Q: A methionine, flexible and sulfur-bearing, sits on a helix at this site on Streptomyces 3-hydroxybutyryl-CoA dehydrogenase. How does a 72-residue minibinder meet that surface?

Target: MSRDIRRVGVVGGGQMGAGIAEVCARAGLDTVVCEVDAVAARDRVAASLDRAVERGKLTRAAARDALDRMVFSGSLEDLADRQLVVEAVVENADAKTEIFTALDKIVEAPDAVLASNTSSLPVELSAPTPWDR

Starting binder: QEEIEVVFYVRFKNNPDNRAIVIFREKGGLVEIEYTLHIGGKVIKYTTIIDDPDNYKDLIEEFLEFLQKVLQ

Predicted complex (target, then binder):
């Protein structure tokens, strides 16, 4: 019924990035993961899906379908047509800023949503935004 | 249970003044979700709870559902 988000991009294939991509793919979304080591990112997701199958939480067919919805790429340009892009790179403010700036230019859909994941506190004391309050 | 604090900052390209922050905080056996939405010049803030999540991917599922709702 609602099909607002169908094409998702994830920047960063670490634990959080791989987890975000896996959840999206299992939900039926076409998912592109952008990571320098795309092979390692794919292996991380595949291993996670295998564990879900072993625990009886996911059928082998569903795990295979989820992985088939995923593309692993080393290029941010492959995110151009995504409706949602989630950035989940390591906690480095300069790296996150550079990636977010690049995504703002690369992602073409005017109604796209850009999200950033962090494990830090929600408060940016030196330059607060409304959500700091 | 896991001790988790996970944050998502959300920006909307078609309305750059709109944004959201979603914070997941572990509180004993519960995960509290704090939503702060800046929509149309208004600030909406509310809290919900995930009772006994299995793992961090349950938090990601909640975040995805939130985004689907906001975009409708």
């Amino acid at each position: 019924m609602s099909r607002d988000i169908r094409r998702v991009g994830v920047v960063g294939g670490g634990q959080m990035g791989a987890g975000i991509a896996e959840v999206c793919a299992r939900a039926g979304l076409d998912t592109v993961v952008c990571e320098v080591d795309a092979v390692a990112a794919r292996d991380r997701v595949a291993a996670s899906l295998d564990r879900a199958v072993e625990r009886g939480k996911l059928t082998r067919a569903a795990a295979r379908d989820a992985l088939d919805r995923m593309v692993f790429s080393g290029s941010l340009e492959d995110l151009a047509d995504r409706q949602l892009v989630v950035e989940a790179v390591v906690e480095n403010a300069d790296a996150k800023t550079e990636i977010f700036t690049a995504l703002d230019k690369i992602v073409e859909a005017p109604d796209a949503v850009l999200a950033s994941n962090t494990s830090s506190l929600p408060v940016e004391l030196s330059a607060p935004t409304p959500w700091d309050r | 249970q896991e001790e988790i604090e996970v944050v998502f900052y959300v920006r909307f390209k078609n309305n750059p003044d709109n944004r959201a922050i979603v914070i997941f905080r572990e509180k004993g056996g519960l995960v509290e979700i704090e939503y702060t939405l800046h929509i149309g010049g208004k600030v909406i803030k509310y809290t919900t709870i995930i009772d006994d999540p299995d793992n961090y991917k349950d938090l990601i599922e909640e975040f995805l559902e939130f985004l689907q709702k906001v975009l409708q």

A: Every structure and outcome here is a prediction, with no measurement behind it. The binder's first strand pairs with the target strand running through Leu114 to Thr118. Its helix covers that methionine, target Met16, along with target Ile20 and Val23.

Q: The first trial changes binder lysine 57 to arginine and leucine 71 to tyrosine, both in the helix. The lysine touches target Glu22, Val23 and Ser48, the leucine target Ile5 and Val113. Would you keep the variant or drop it?

A: Either way; predicted binding hardly shifts, so the starting design remains the parent, the best so far. Arg57 keeps the salt bridge to target Glu22 but nears positive Arg26, while Tyr71 hydrogen-bonds to target Gln83 and Asp111. Gains and costs may cancel.

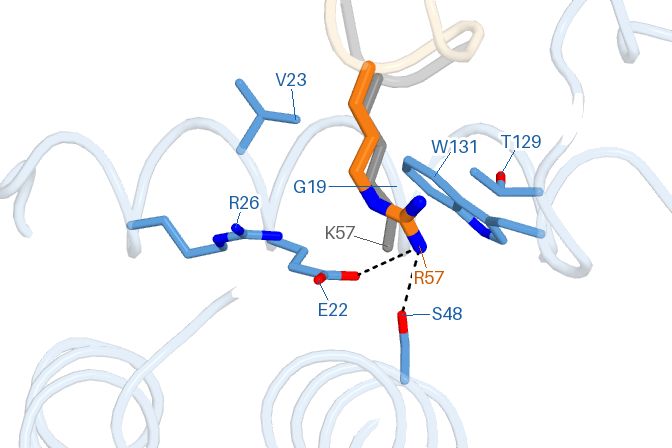
Lysine 57 to arginine near target Glu22 and Arg26, with the old side chain gray, the new orange and target residues blue. These views use one predicted model apiece and draw its polar contacts as dashes; the text goes by what most predictions agree on, which may be fewer bonds.

Q: How would binding shift with lysine 57 to arginine plus arginine 11 to glutamate? On the binder's strand, Arg11 touches target Phe100 and pairs with Leu114.

A: It would likely weaken sharply. Glu11 keeps both contacts, but binder Tyr56 loses target Gln15 and Met16. Since Arg57 is tolerated in the previous pair, the charge reversal at 11 is the likelier cause.

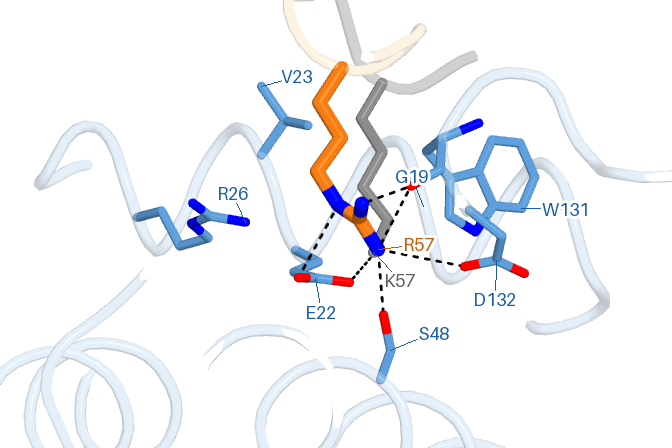
Lysine 57 to arginine near target Glu22, Arg26 and Asp132.

Q: Could glutamate 5 to valine and valine 7 to isoleucine boost binding? On the strand, Glu5 grazes target Ser119 and Leu121, while Val7 bonds to target Asn117 and Thr118.

A: Yes, they boost predicted binding, and this becomes the parent. Ile7 keeps the backbone bonds and Val5 only brushes the target. Elsewhere, binder Phe8 gains target Ile20 and binder Glu26 gains target Leu125. Branched, strand-favoring side chains may seat the strand better.

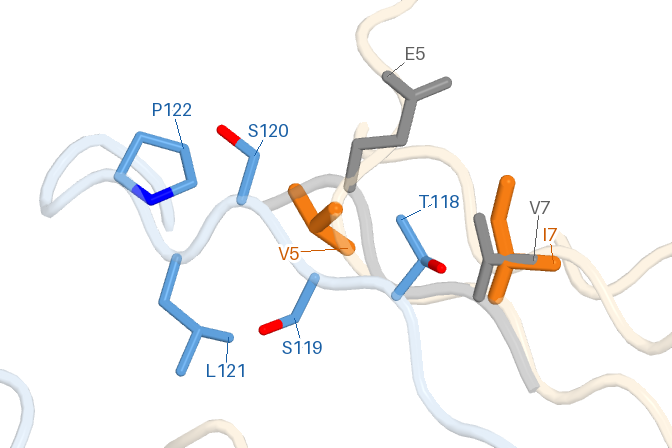
Glutamate 5 to valine and valine 7 to isoleucine along target Thr118 to Pro122.

Q: Are phenylalanine 12 to arginine and glutamine 72 to asparagine likely to make the binder stickier? The strand's Phe12 rests on target Val113, and terminal Gln72 skims target Arg3.

A: No, it is predicted to be far less sticky, and its pose shifts. Arg12 still touches target Val113 and bonds to the Asp111 backbone, but approaches positive Arg3. Trading a hydrophobic ring for a charge probably hurts.

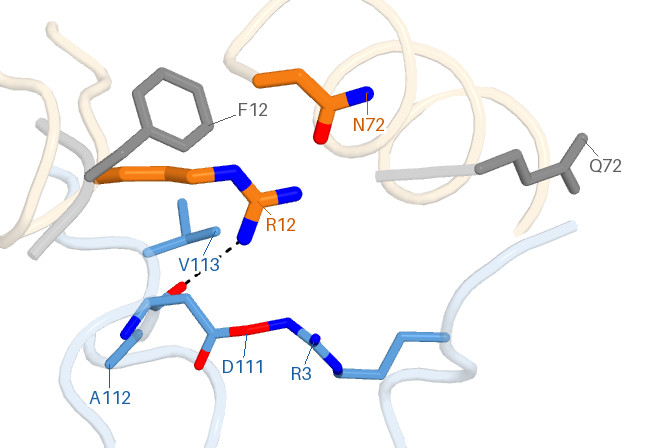
Phenylalanine 12 to arginine and glutamine 72 to asparagine near target Arg3, Asp111 and Val113.

Q: Tell me whether asparagine 55 to glutamate and lysine 57 to glutamate improve affinity. The loop asparagine has no stable contact, and the lysine pairs with target Glu22.

A: No, predicted affinity drops and the binder moves. Glu55 forms salt bridges with the target's Arg55 and Lys57, but binder Glu57 faces target Glu22. That repulsion may outweigh the gain.

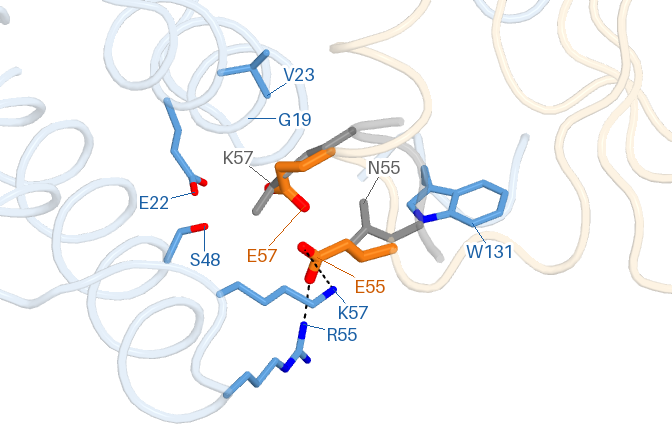
Asparagine 55 and lysine 57 to glutamate near target Glu22, Arg55 and Lys57.

Q: Would you keep or drop lysine 57 to leucine with leucine 71 to phenylalanine? These replace the partners of target Glu22 and of target Ile5 and Val113.

A: Either way; computed binding is about level, and the parent stays. Leu57 lies against target Gly19 and Val23, while Phe71 adds target Arg3 and Gln83. The salt bridge seems dispensable, unless the new packing compensates.

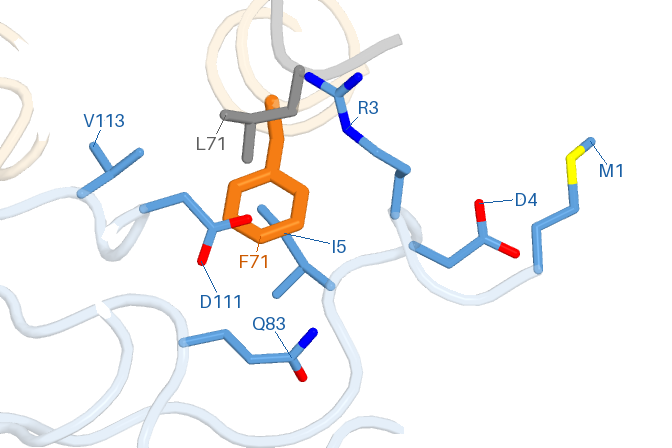
Leucine 71 to phenylalanine among target Arg3, Ile5, Gln83 and Val113.

Q: How would binding respond to phenylalanine 12 to glutamine and isoleucine 60 to leucine? The ring covers target Val113, and the helix's Ile60 meets target Met16, Gly19, Ile20 and Val23.

A: It is expected to weaken, with a shifted pose. Leu60 keeps those partners, whereas Gln12 merely grazes target Ala112. Lost hydrophobic cover at 12 is again the suspect.

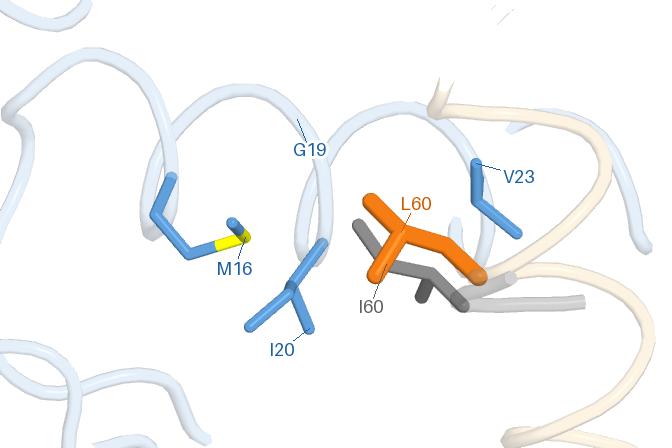
Isoleucine 60 to leucine against target Met16, Gly19, Ile20 and Val23.

Q: Could tyrosine 56 to phenylalanine and glutamine 68 to alanine boost binding? In the helix, Tyr56 bonds to the target's Gln15 backbone and touches Met16 and Gly19; Gln68 brushes target Ile5.

A: No, they greatly reduce predicted binding. Phe56 retains target Met16 and Gly19 but loses the hydrogen bond, Ala68 has no lasting contact, and the pose shifts. The missing hydroxyl may matter most, though neither change is isolated.

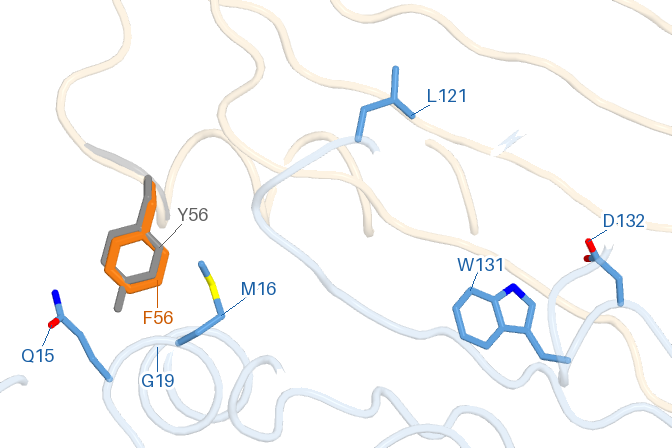
Tyrosine 56 to phenylalanine beside target Gln15, Met16 and Gly19.

Q: Would glutamate 26 to leucine and glutamine 72 to asparagine make the binder stickier? Glu26, on the second strand, touches target Leu125, and Gln72 skims target Arg3.

A: Yes, it is predicted to be stickier, and both changes join the parent. Leu26 only grazes target Pro122, while Asn72 settles against target Arg3. Binder Tyr56 gains packing and a backbone bond with target Leu125, so the benefit may be partly indirect.

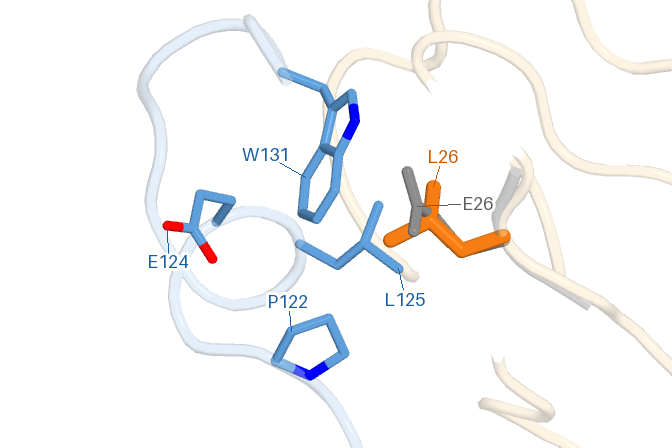
Glutamate 26 to leucine near target Pro122, Glu124 and Leu125.

Q: Do isoleucine 4 to methionine and valine 6 to isoleucine improve affinity? Both strand residues make only glancing contact, Ile4 with target Ser120 and Val6 around target Met16 and Ser119.

A: No, modelled affinity drops. Met4 reaches target Leu121, Pro122 and Trp131, and Ile6 meets target Ser119, but binder Val5 loses target Pro122 and Leu125. The new contacts may displace more useful ones.

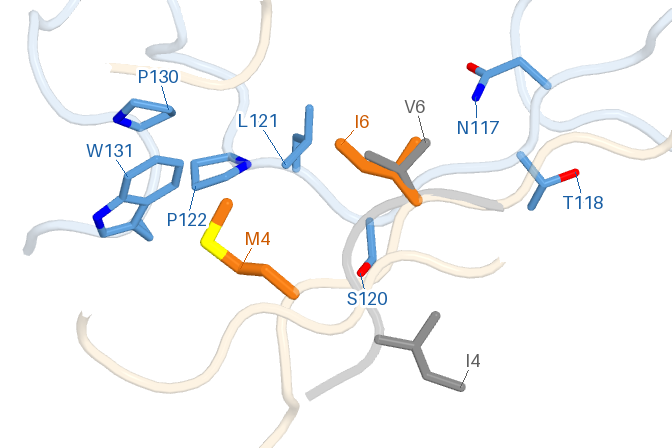
Isoleucine 4 to methionine and valine 6 to isoleucine near target Leu121, Pro122 and Trp131.

Q: Would you keep isoleucine 4 to methionine paired with phenylalanine 12 to arginine? The old residues brush target Ser120 and cover target Val113, respectively.

A: Drop it; predicted binding suffers badly. Met4 finds no stable partner, and Arg12 again meets target Asp111 and Val113. Binder Arg11 slips off target Phe100, suggesting that the ring helps position this end of the strand.

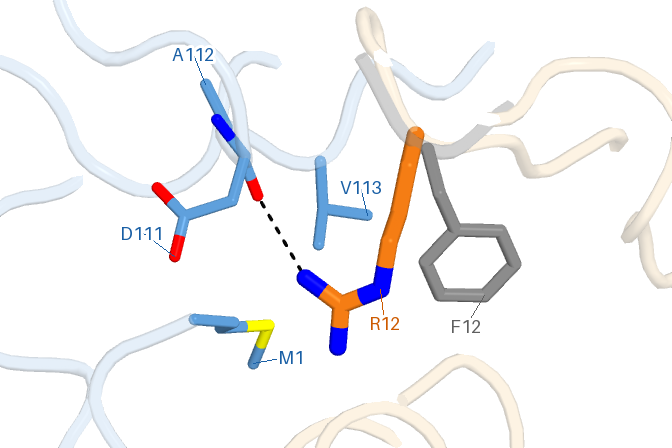
Phenylalanine 12 to arginine beside target Asp111, Ala112 and Val113.

Q: How would binding shift with leucine 67 to lysine and glutamine 68 to arginine? From the helix, Leu67 rests on target Leu84 and Gln68 grazes target Ile5.

A: It is predicted to weaken greatly. The binder cannot be placed reliably, so its new contacts are unknown. Adding positive charges against a hydrophobic patch is a plausible cause.

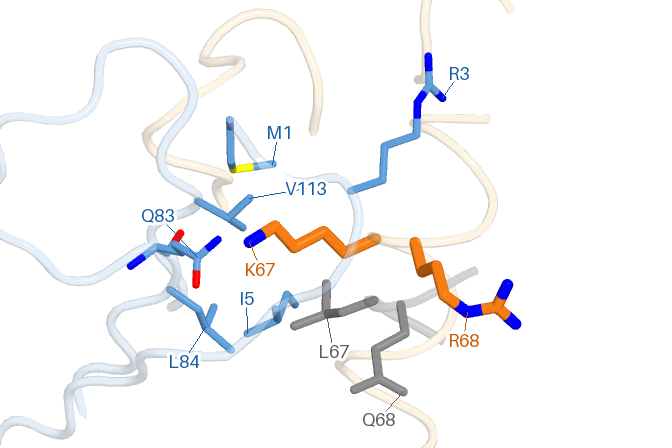
Leucine 67 to lysine and glutamine 68 to arginine, overlaid on the parent's pose near target Ile5 and Leu84.

Q: Could leucine 26 to methionine and proline 53 to methionine boost binding? Leu26 skims target Pro122, and the loop's Pro53 touches target Leu125.

A: No, they reduce computed binding. Met26 reaches target Trp131, but Met53 holds nothing steadily, and binder Val5 and Phe8 lose packing. The rigid proline may help shape the loop before the helix.

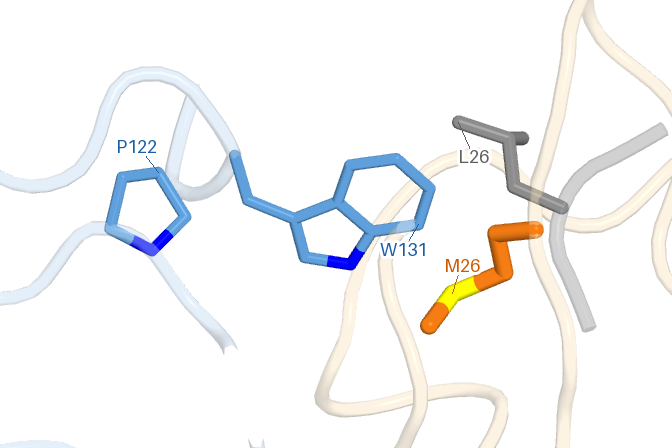
Leucine 26 to methionine near target Pro122 and Trp131.

Q: Are isoleucine 7 to alanine and arginine 11 to leucine likely to make it stickier? Ile7 bonds to target Asn117 and Thr118, and Arg11 meets target Phe100 and Leu114.

A: No, the prediction is less sticky. Those contacts survive, with Ala7 adding target Leu121 and Leu11 adding target Trp131, but binder Val5 loses its packing and its bond to target Ser120. Alanine, a poorer strand former, may loosen that end.

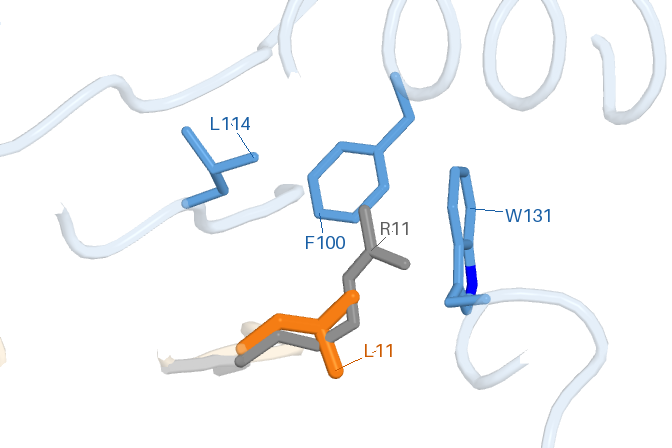
Arginine 11 to leucine beside target Phe100, Leu114 and Trp131.

Q: Tell me whether glutamate 3 to aspartate and phenylalanine 8 to leucine improve affinity. On the strand, Glu3 brushes target Ser120 and Pro122, while Phe8 contacts target Ile20, Val86 and Asn117.

A: No, expected affinity falls and the pose shifts. Asp3 has no stable contact, and Leu8 retains only target Asn117. Leucine may be too small to span the hydrophobic patch.

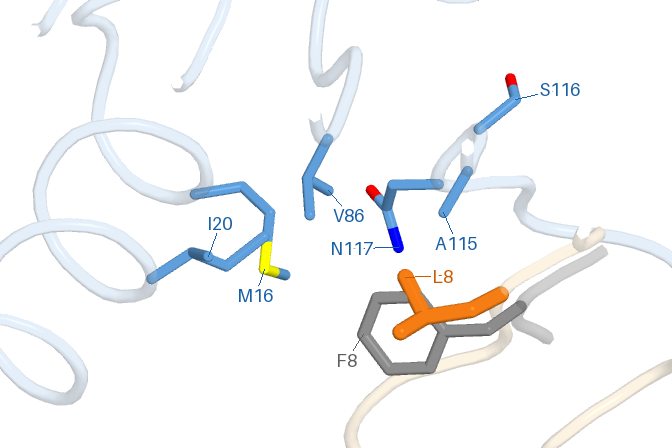
Phenylalanine 8 to leucine among target Ile20, Val86 and Asn117.

Q: Would you keep or drop tyrosine 56 to proline with glutamate 61 to leucine? Tyr56 now links target Gln15 and Met16 with Leu121 and Leu125; Glu61, further along the helix, touches target Val23.

A: Drop it; modelled binding suffers heavily. Leu61 keeps its contact, but Pro56 holds none of the tyrosine's, and binder Asp54 loses its salt bridge to target Lys57. Removing both ring and hydroxyl probably explains much of this.

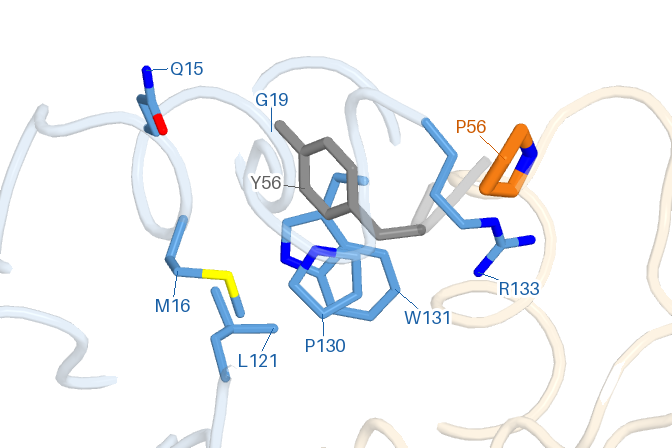
Tyrosine 56 to proline near target Gln15, Met16 and Leu121.

Q: How would binding shift with tyrosine 9 to lysine and asparagine 55 to serine? The strand's Tyr9 pairs with target Ser116, and Asn55 grazes target Leu125.

A: It is predicted to stay about the same, so the parent stands. Lys9 keeps the backbone pairing, and Ser55 only brushes target Leu125 and Trp131. Neither side chain appears to contribute much.

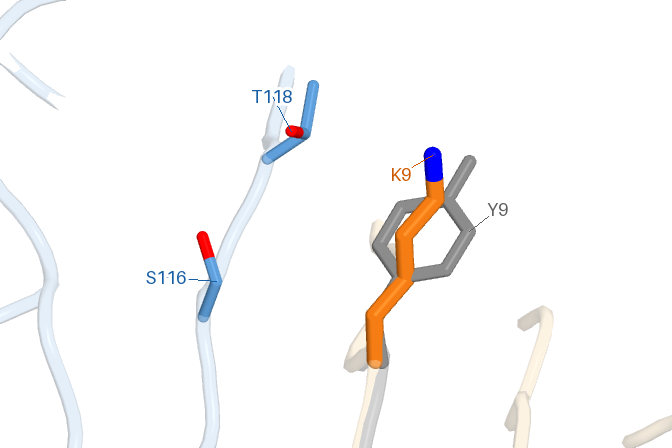
Tyrosine 9 to lysine beside target Ser116 and Thr118.

Q: Could valine 10 to phenylalanine and aspartate 52 to methionine boost binding? The strand's Val10 lightly touches target Val113 through Ala115, and the loop's Asp52 has no regular partner.

A: No, they sharply reduce predicted binding. Phe10 meets target Val113, Met52 stays unengaged, and the binder adopts a different pose. The ring may be too bulky for the original arrangement.

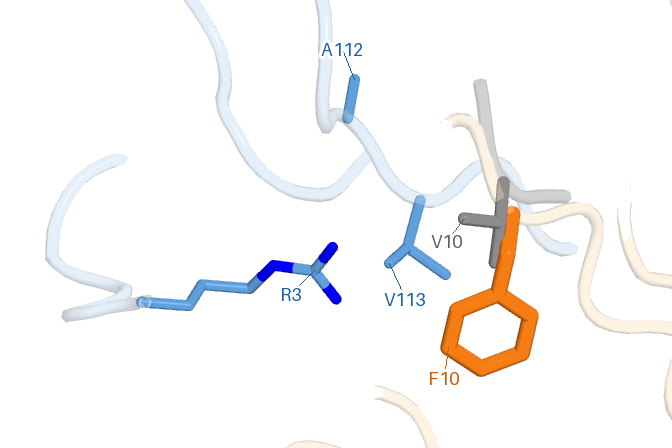
Valine 10 to phenylalanine near target Arg3, Ala112 and Val113, with the parent overlaid on the new pose.

Q: Would phenylalanine 8 to asparagine and valine 10 to isoleucine make it stickier? Phe8 covers target Ile20 and Val86, and Val10 skims the target strand.

A: No, it is computed to be much less sticky. Asn8 leaves that patch for target Ser116 and Thr118, and Ile10 touches target Ala115. The pose shifts, and binder Val5 and Ile7 lose backbone bonds. Losing the aromatic anchor is a likely cause, though bulk at 10 may contribute.

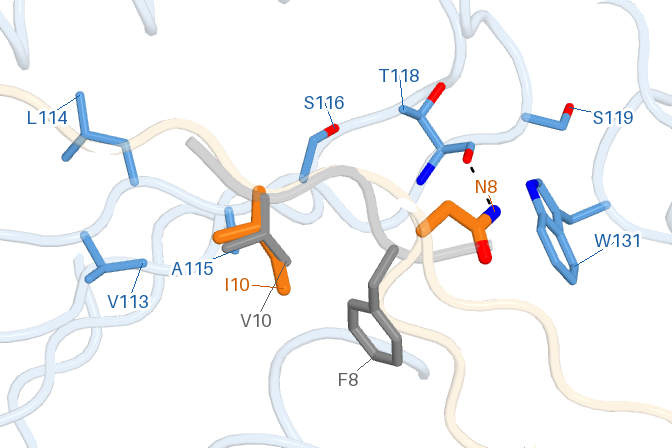
Phenylalanine 8 to asparagine and valine 10 to isoleucine near target Ala115, Ser116 and Thr118.

Q: Which design comes out best overall?

A: The ninth trial's, which has a confidently predicted interface. It carries glutamate 5 to valine, valine 7 to isoleucine, glutamate 26 to leucine and glutamine 72 to asparagine.

Final binder: QEEIVVIFYVRFKNNPDNRAIVIFRLKGGLVEIEYTLHIGGKVIKYTTIIDDPDNYKDLIEEFLEFLQKVLN

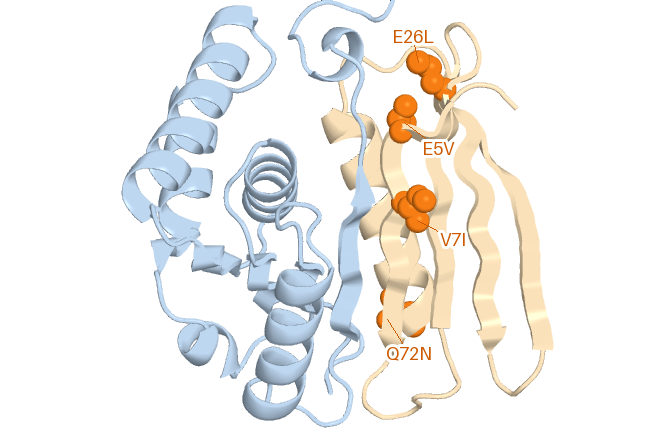
The final complex, with the target pale blue, the binder pale orange and side chains that differ from the start as orange spheres.

Q: What does this target want from a binder?

A: The predictions favor a strand paired along target Ala112 to Ser120, with branched hydrophobic residues at binder positions 5 and 7, phenylalanines at 8 and 12, a small valine at 10 and arginine at 11. In the binder's helix, they favor tyrosine at 56 beside target Gln15 and Met16, and hydrophobic side chains at 60, 64, 67 and 71. Binder Leu26 and Asn72 help as a pair, while positions 9 and 71 allow some variety.

The predictions disfavor polar replacements at binder positions 8, 12 and 67, glutamate at 11 or 57, bulk at 10 and proline at 56. Because every change comes with a partner, each single-position preference remains an inference.